The target is pyruvate synthase from Thermofilaceae.

Target sequence: MNESVDVVWLGRGGQGAVTAASLLAQAAVLRGKYALAIPFFGAERRGAPVFAYTRIADGTILSRARVKRGDILAVLDPSLLGQVNVESLLKPGGRIVINTGGRRIEVGARGEAYCVDAVSIADSLGLRLAGIVLVNMPMVGAVGRVYGGVGLPDLESAVKEVIKVHVERNVEAVKRGWEGVGHCE

Starting minibinder sequence: SRKKRVLRLLKKSFKEQNVKLKGKVDKEPSEEMLKSVEETRKEFKDMPEYDYAIIVPEPLPDGKTRQTIVP

Here is the predicted structure of the unmutated complex.
Amino acid sequence: MNESVDVVWLGRGGQGAVTAASLLAQAAVLRGKYALAIPFFGAERRGAPVFAYTRIADGTILSRARVKRGDILAVLDPSLLGQVNVESLLKPGGRIVINTGGRRIEVGARGEAYCVDAVSIADSLGLRLAGIVLVNMPMVGAVGRVYGGVGLPDLESAVKEVIKVHVERNVEAVKRGWEGVGHCE
Amino acid sequence: SRKKRVLRLLKKSFKEQNVKLKGKVDKEPSEEMLKSVEETRKEFKDMPEYDYAIIVPEPLPDGKTRQTIVP
Repeated sequence: MNESVDVVWLGRGGQGAVTAASLLAQAAVLRGKYALAIPFFGAERRGAPVFAYTRIADGTILSRARVKRGDILAVLDPSLLGQVNVESLLKPGGRIVINTGGRRIEVGARGEAYCVDAVSIADSLGLRLAGIVLVNMPMVGAVGRVYGGVGLPDLESAVKEVIKVHVERNVEAVKRGWEGVGHCE
Repeated sequence: SRKKRVLRLLKKSFKEQNVKLKGKVDKEPSEEMLKSVEETRKEFKDMPEYDYAIIVPEPLPDGKTRQTIVP
């Protein structure tokens, strides 16, 4: 992989898309790659769509053209599939990784679609913030596996270095997301 | 200022997620990464409705990482 790979994280306020983007970037660096995380902040309020980028390359990251679309699109809240033009965020032939939340996901004829029930994973591990189940750690695991340029140990090390509360549960959440992601039916 | 607003929002986001915020704000990333940061800024210059930061993880000799935050 001689070019940069862009991961676009799409979630709602409070779901931790920024943290997920940062953890993947950190894992890539632990693997010996170069990476950036780019959180965006707008007029959004809690519950509104938010996004962040993780940019990874084997060498110094050089932008060659305008990149609005990712090679991978991570969707932390499946309700956003009906509210956001996914094609505006994902390159043709790109991969989409969706937290299903236990719902049937209707994925059109787009690149490769991957699914994981990140809600069930996080809920089973008691990972909540203010009563909201936090799906970002299982999603980091799932996305890391789909990306293919990092190992599960790199993601686990990033979590241990960065997360201060319920570290073991968050490491397990990443592992279960990695293990549980598969092609959407 | 925009810089202070971005840093406040990032800090709030990380605090809500129980993330240790270890990034150095008023230090530059390595020279090796500065060009990557500048090229990335050019790419996003036409999104004026968003503030953003660039978080730059870099390896440390002890096998850990350091993060530089470029608001």

All structures and binding outcomes here are computed, not measured.

Step 1 makes the replacements Leu9Ile/Glu16Ile in the binder's first helix, where Leu9 rests against target Phe41 and Glu16 forms a salt bridge with target Arg46. With both installed, the design is predicted to be an equivalent binder, and the starting sequence remains the incumbent. Ile9 still meets Phe41, while Ile16 lies against target Gly14, Leu129 and Leu134. Nonpolar contact may offset the lost charge pair.

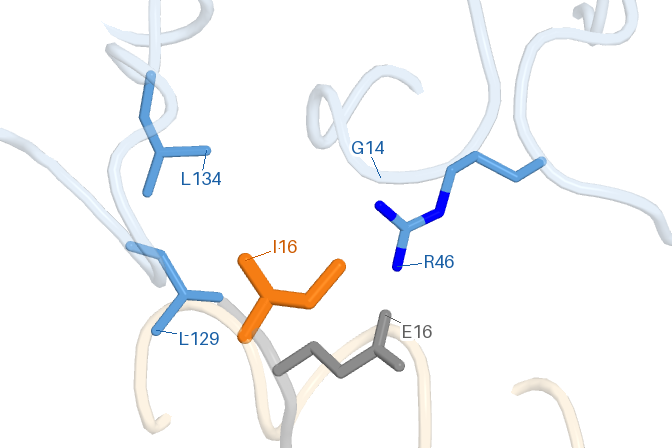
Glu16Ile near target Gly14, Arg46, Leu129 and Leu134, with the old side chain gray, the new one orange and target residues blue. Only one of the repeated predictions is pictured each time, with dashes for its possible hydrogen bonds; the text counts only contacts that most of the models share.

Step 2 is Arg5Ser/Tyr52Ala. Arg5, in the first helix, grazes target Gly42; Tyr52, on the first strand, covers target Ile38 and Phe40. Set against the incumbent, the variant is indistinguishable in predicted binding and is not kept. Ser5 has no stable contact and Ala52 retains only Phe40, suggesting that neither large side chain is essential.

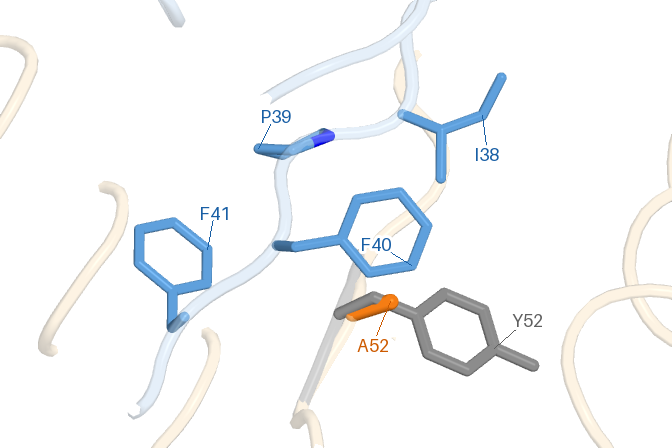
Tyr52Ala beside target Ile38, Pro39, Phe40 and Phe41.

Step 3 tries Tyr50Ile/Glu58Tyr. Loop residue Tyr50 sits against target Phe40, Gly42 and Phe51, and strand residue Glu58 brushes target Val29. When the pair is introduced, modelled binding is greatly weakened, and the incumbent stays. Ile50 reaches only Phe40, while Tyr58 remains peripheral. Removing a ring from this aromatic patch is the likelier cause, though neither replacement is tested alone.

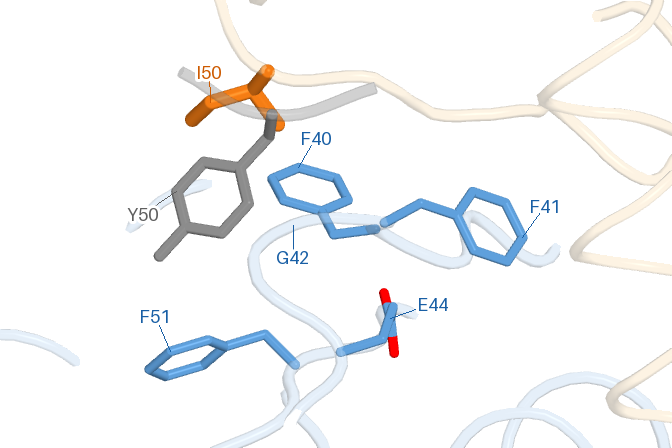
Tyr50Ile with target Phe40, Gly42 and Phe51.

Step 4 puts Thr65Lys/Gln67Met on the second strand. Both original residues hydrogen-bond to target Gln26; Thr65 also bonds to target Glu161 and touches Leu30. Predicted affinity shows no real departure from the incumbent, which stands. Those hydrogen bonds disappear, but both new side chains still lean on Gln26, and binder Arg5 gains a possibly compensating salt bridge with target Glu44.

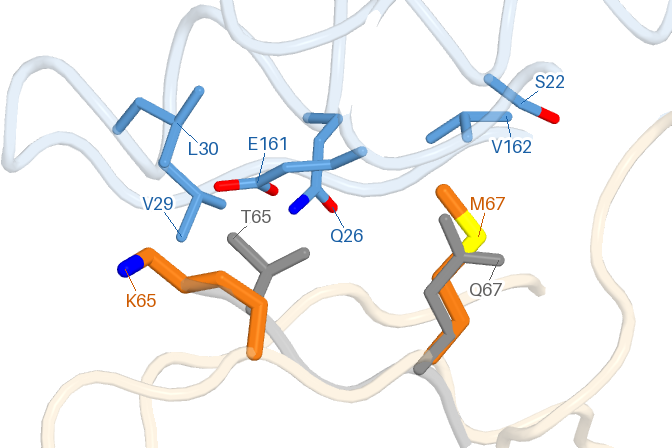
Thr65Lys/Gln67Met among target Ser22, Gln26, Leu30 and Glu161.

Step 5, Ser36Asn/Glu43Ala, alters the second helix. Ser36 hydrogen-bonds to the backbone of target Ile61, and Glu43 pairs with target Arg55 and touches Val67. In this variant, computed binding is about as strong as in the incumbent, which is retained. Asn36 preserves the Ile61 bond. Ala43 loses the salt bridge but makes a backbone hydrogen bond with Val67, so the bridge appears dispensable here.

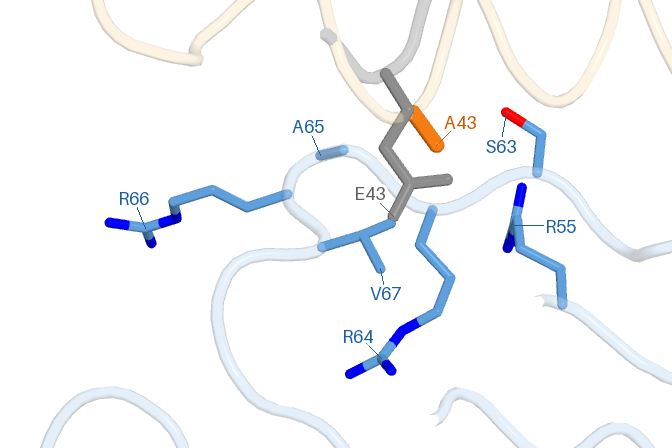
Glu43Ala facing target Arg55, Arg66 and Val67.

Step 6 is Gln17Arg/Glu32Ala, one replacement in each helix. Gln17 hydrogen-bonds to target Gly14 and Asn136, and Glu32 to target Tyr34. The design is expected to bind about as well as before and is set aside. Arg17 keeps the Gly14 backbone bond and trades target Thr19 and Asn136 for Leu134, while Ala32 scarcely reaches Tyr34. The lost hydrogen bonds seem to contribute little.

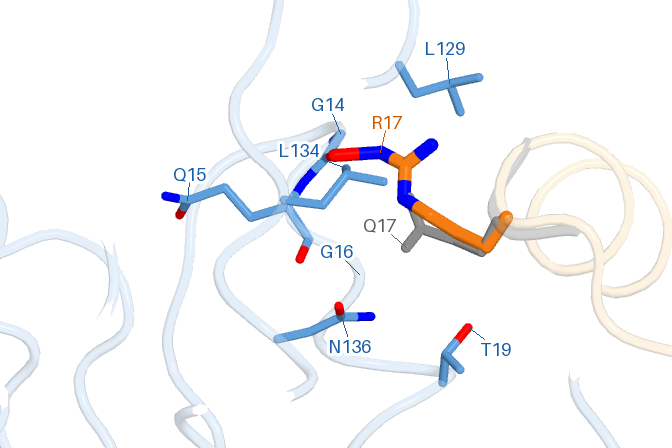
Gln17Arg near target Gly14, Thr19, Leu134 and Asn136.

Step 7 introduces Asp46Glu/Pro57Tyr. Loop residue Asp46 skims target Arg66, and Pro57, on the first strand, meets target Ala25, Gln26 and Val29. With these installed, the design is predicted to be a superior binder and becomes the incumbent. Glu46 forms a salt bridge with target Lys68. Tyr57 adds target Ser22, Ala35 and Ala37 and makes a backbone hydrogen bond with Ala35. Unlike proline, tyrosine has an amide hydrogen to donate, so longer strand pairing and broader coverage plausibly help, although the replacements are not separated.

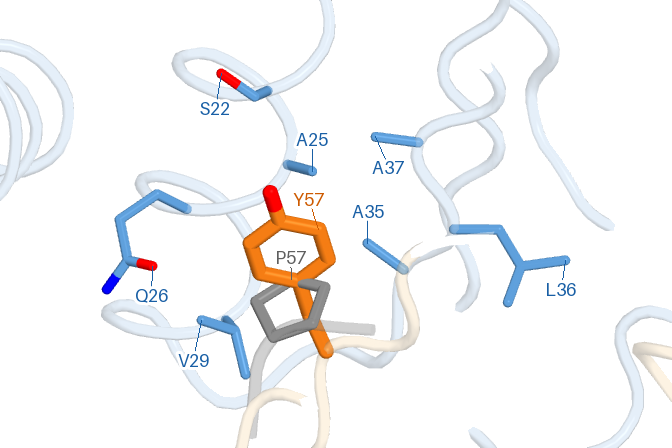
Pro57Tyr with target Ser22, Ala25, Gln26, Val29, Ala35 and Ala37.

Step 8 tries Glu49Val/Glu58Gln. Loop residue Glu49 lightly touches target Gly42, and Glu58 now rests on target Tyr34. Compared with the incumbent, the variant has inferior predicted binding and is dropped. Val49 has no lasting contact and Gln58 keeps Tyr34, while binder Met33 loses target Tyr34 and Thr60 and binder Thr40 loses its bond to target Arg55. Contacts at the replaced positions do not explain the decline.

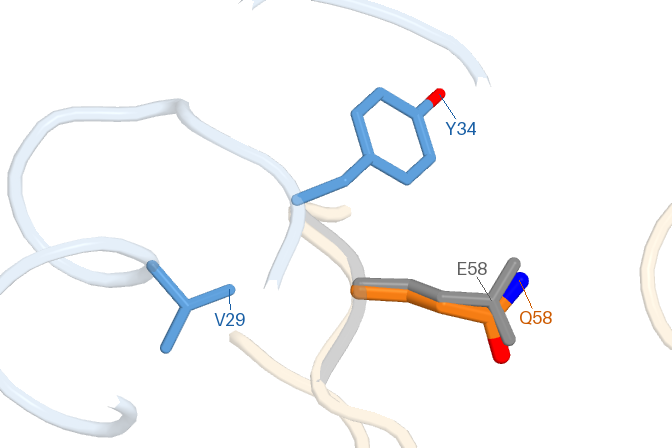
Glu58Gln beside target Val29 and Tyr34.

Step 9 is Val19Pro/Glu43Asn. Loop residue Val19 touches target Thr19, and Glu43 pairs with target Arg55. Introducing these weakens modelled binding, so the incumbent stays. Pro19 shifts to target Val162, and Asn43 exchanges the salt bridge for a bond to the backbone of target Ala65. Binder Asn18 and Lys22 lose their links to target Lys164 and Glu161. Since alanine was tolerated at 43, loop distortion by proline is a reasonable suspect.

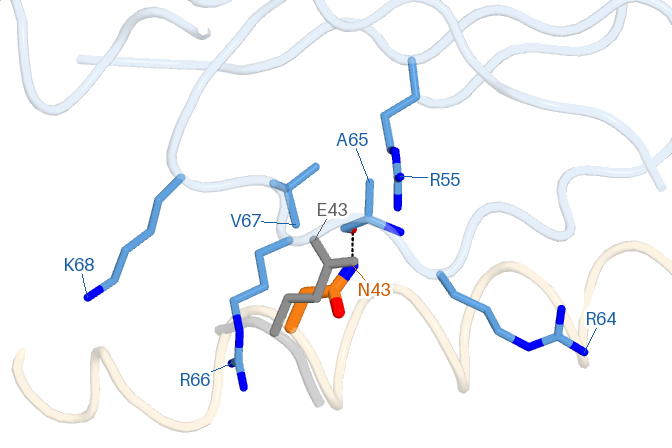
Glu43Asn near target Arg55, Ala65 and Val67.

Step 10 makes Glu16Arg/Val19Ile. Glu16 now only grazes target Leu129, and Val19 contacts target Thr19. Predicted affinity stays about level with the incumbent, and neither replacement is kept. Arg16 remains marginal, which may explain why charge reversal is tolerated. Ile19 extends to target Val162 and Ile163 without evident benefit.

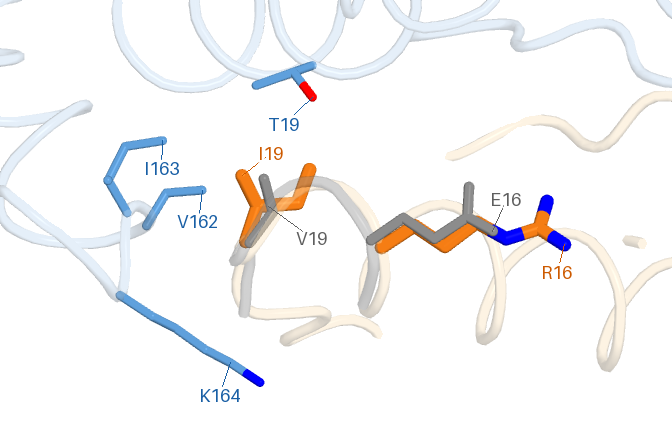
Val19Ile/Glu16Arg with target Thr19, Val162, Ile163 and Lys164.

Step 11, Glu49Asp/Ile54Val, shortens two side chains. Glu49 brushes target Gly42, and strand residue Ile54 lies over target Leu36 and Ile38. The variant's computed hold on the target is about as strong as that of the incumbent, which stands. Asp49 stays peripheral and Val54 keeps both partners, so a smaller branched residue apparently suffices.

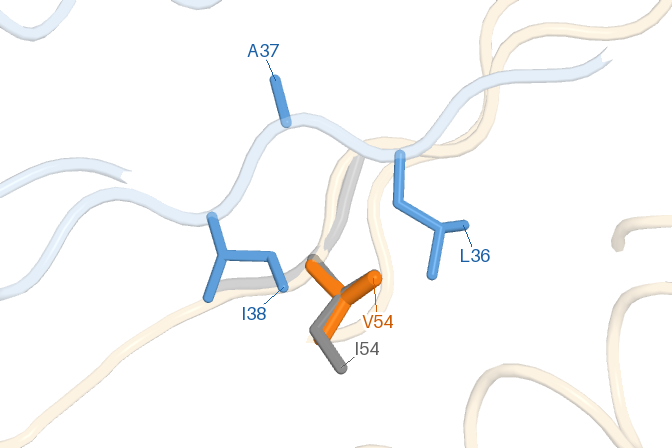
Ile54Val over target Leu36, Ala37 and Ile38.

Step 12 is Ser13Val/Glu46Asp. Ser13, in the first helix, hardly reaches target Val18 and Phe41, and Glu46 pairs with target Lys68. The design ends up binding better in the prediction and becomes the incumbent. Val13 settles against both hydrophobic residues, while the restored Asp46 keeps the salt bridge. Valine filling a nonpolar site is the likelier source of the gain, though it is not isolated.

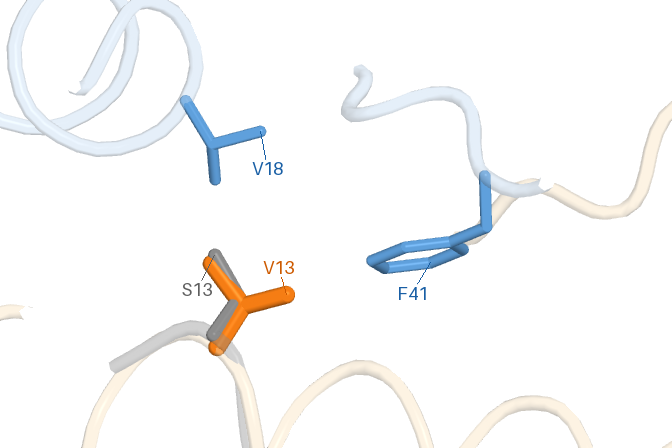
Ser13Val beside target Val18 and Phe41.

Step 13 places Met33Lys/Glu43Asp in the second helix. Met33 contacts target Tyr34, Thr60 and Ile61; Glu43 now engages target Arg55, Arg66, Val67 and Lys68. With this pair installed, the design is predicted to be a far inferior binder and is discarded. Lys33 holds no steady contact, and Asp43 keeps the Arg55 bridge and Arg66 but loses Val67 and Lys68. Charge at a largely nonpolar site and shorter reach at 43 may both matter.

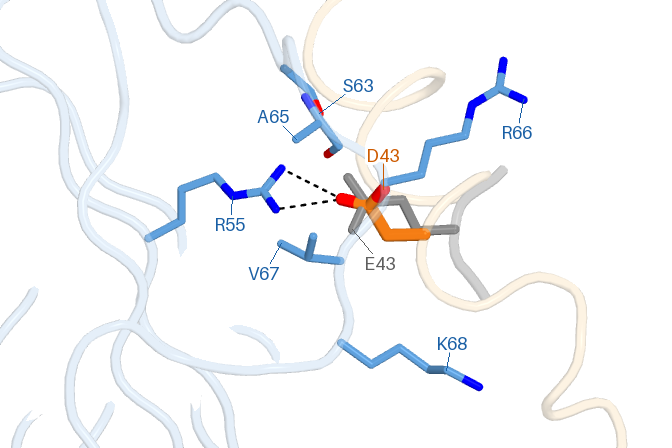
Glu43Asp facing target Arg55, Arg66, Val67 and Lys68.

Step 14 tries Ile55Leu/Thr65His, one on each strand. Ile55 pairs through its backbone with target Ala37, and Thr65 now touches target Val29 and Leu30. Against the incumbent, predicted binding is indistinguishable, and nothing carries forward. Leu55 keeps the pairing and nestles against target Ala37 and Pro39, while His65 retains only Val29. The backbone bond probably matters more at 55 than side-chain shape.

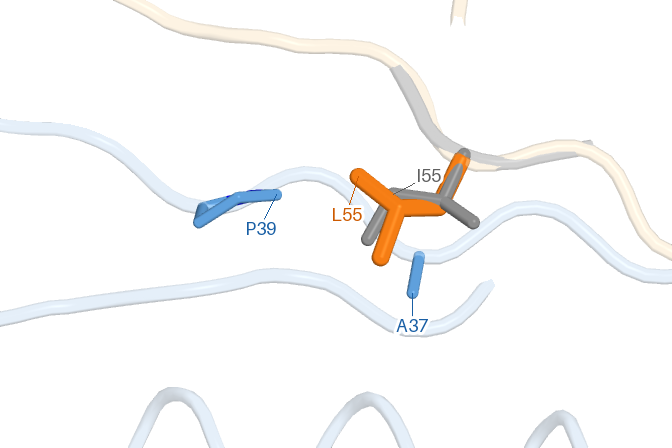
Ile55Leu beside target Ala37 and Pro39.

Step 15 is Met33Trp/Glu43Asp, again starting from Met33 on target Tyr34, Thr60 and Ile61, and Glu43 between target Arg55 and the Val67 loop. When these are introduced, modelled binding is weakened, and the incumbent stays. Trp33 meets target Tyr34 and Leu36, while Asp43 keeps the salt bridge but loses the loop hydrogen bonds. The milder decline than in step 13 suggests that 33 prefers a nonpolar residue to lysine; the cost of Asp43 itself is unresolved.

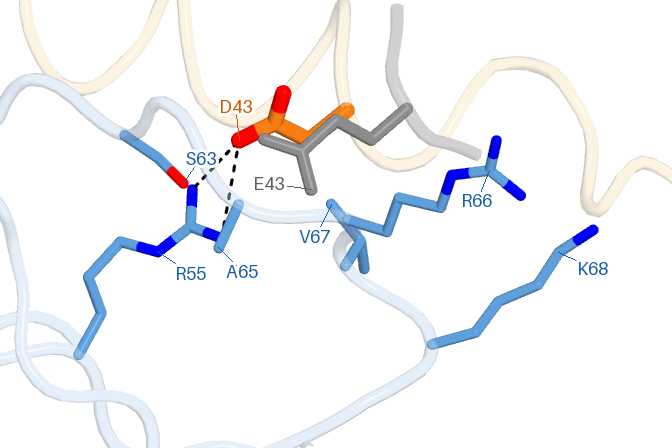
Glu43Asp with target Arg55, Ala65, Val67 and Lys68.

Step 16 combines Tyr52Met/Thr65His. Tyr52 covers target Ile38 and Phe40, and Thr65 meets target Val29 and Leu30. Computed affinity does not depart appreciably from the incumbent, which remains. Met52 keeps both partners and His65 again loses Leu30, further suggesting that 52 needs no ring.

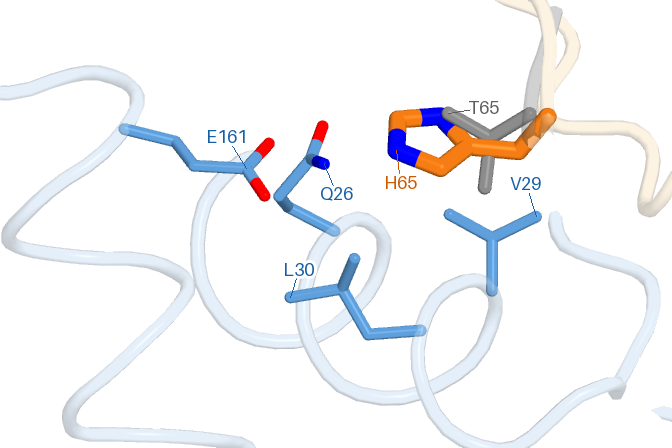
Thr65His near target Gln26, Val29, Leu30 and Glu161.

Step 17 pairs Tyr52Met/Ile55Leu, where Tyr52 lies over target Ile38 and Phe40 and Ile55 bonds to target Ala37. In this variant, predicted binding is about as strong as in the incumbent, and it is not adopted. Those contacts persist and Leu55 adds target Pro39, while binder Phe44 and Ile54 lose target Ile38. The gains and losses may cancel.

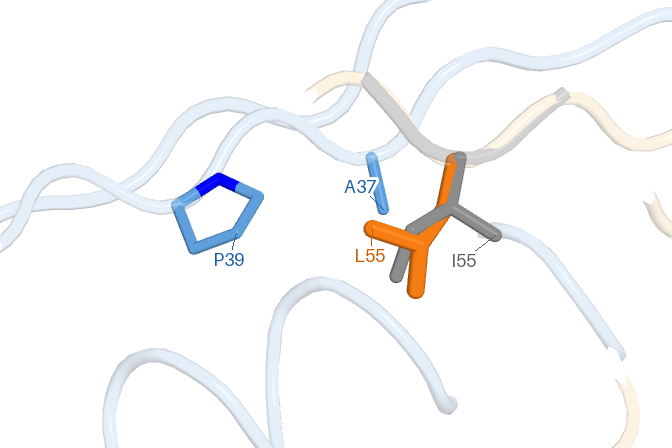
Ile55Leu with target Ala37 and Pro39.

Step 18 is Val19Lys/Phe44Ile. Val19 touches target Thr19 and Val162; Phe44, in the second helix, sits among target Ile38, Phe40, Tyr53, Val67 and Lys68. The design is expected to bind far worse and is dropped. Lys19 keeps its partners and adds target Ile163 and a hydrogen bond to Ser22, but Ile44 retains only Ile38 and Phe40. An underfilled pocket is a likely cause, though partly burying the lysine could also cost.

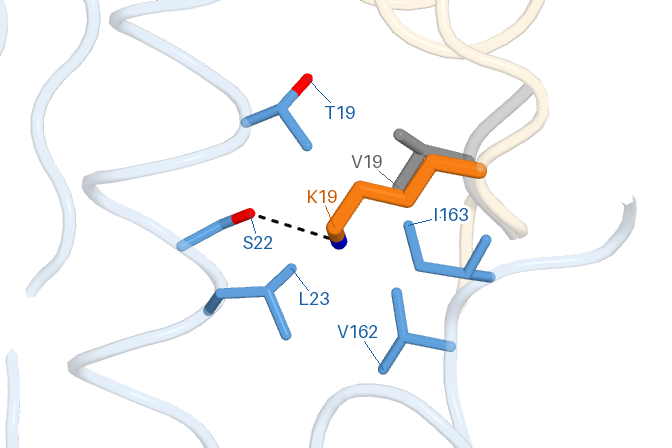
Val19Lys among target Thr19, Ser22, Val162 and Ile163.

The best design overall comes from step 12. It differs from the start by Ser13Val/Pro57Tyr, is predicted to bind better, and has a confidently modelled interface.

Final sequence: SRKKRVLRLLKKVFKEQNVKLKGKVDKEPSEEMLKSVEETRKEFKDMPEYDYAIIVYEPLPDGKTRQTIVP

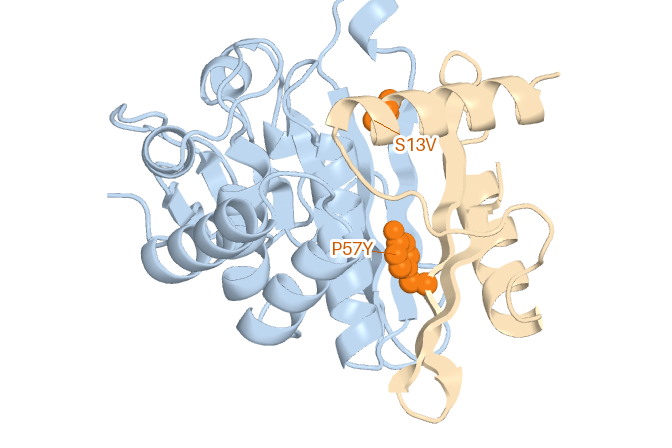
The final complex, with the target pale blue, the binder pale orange and the changed side chains, Val13 and Tyr57, as orange spheres.

The predictions favor a binder strand, residues 51 to 57, whose backbone pairs with target Ala35 to Phe41, flanked by nonpolar contacts. They favor tyrosine at binder position 57, against target Ala25, Val29 and Ala35, and a small hydrophobic residue at 13, against target Val18 and Phe41. With less certainty, because replacements come in pairs, they favor keeping the binder's aromatic Phe44 and Tyr50, Met33, valine or isoleucine at 19, glutamate at 43, and an acid at 46 facing target Lys68.

Binder positions 16, 52, 54, 55 and 65 tolerate the replacements tried, and extra contacts alone do not ensure better predicted binding. The changes to avoid are those accompanying predicted declines: isoleucine at 44 or 50, lysine or tryptophan at 33, proline or lysine at 19, aspartate or asparagine at 43, valine at 49, and tyrosine or glutamine at 58.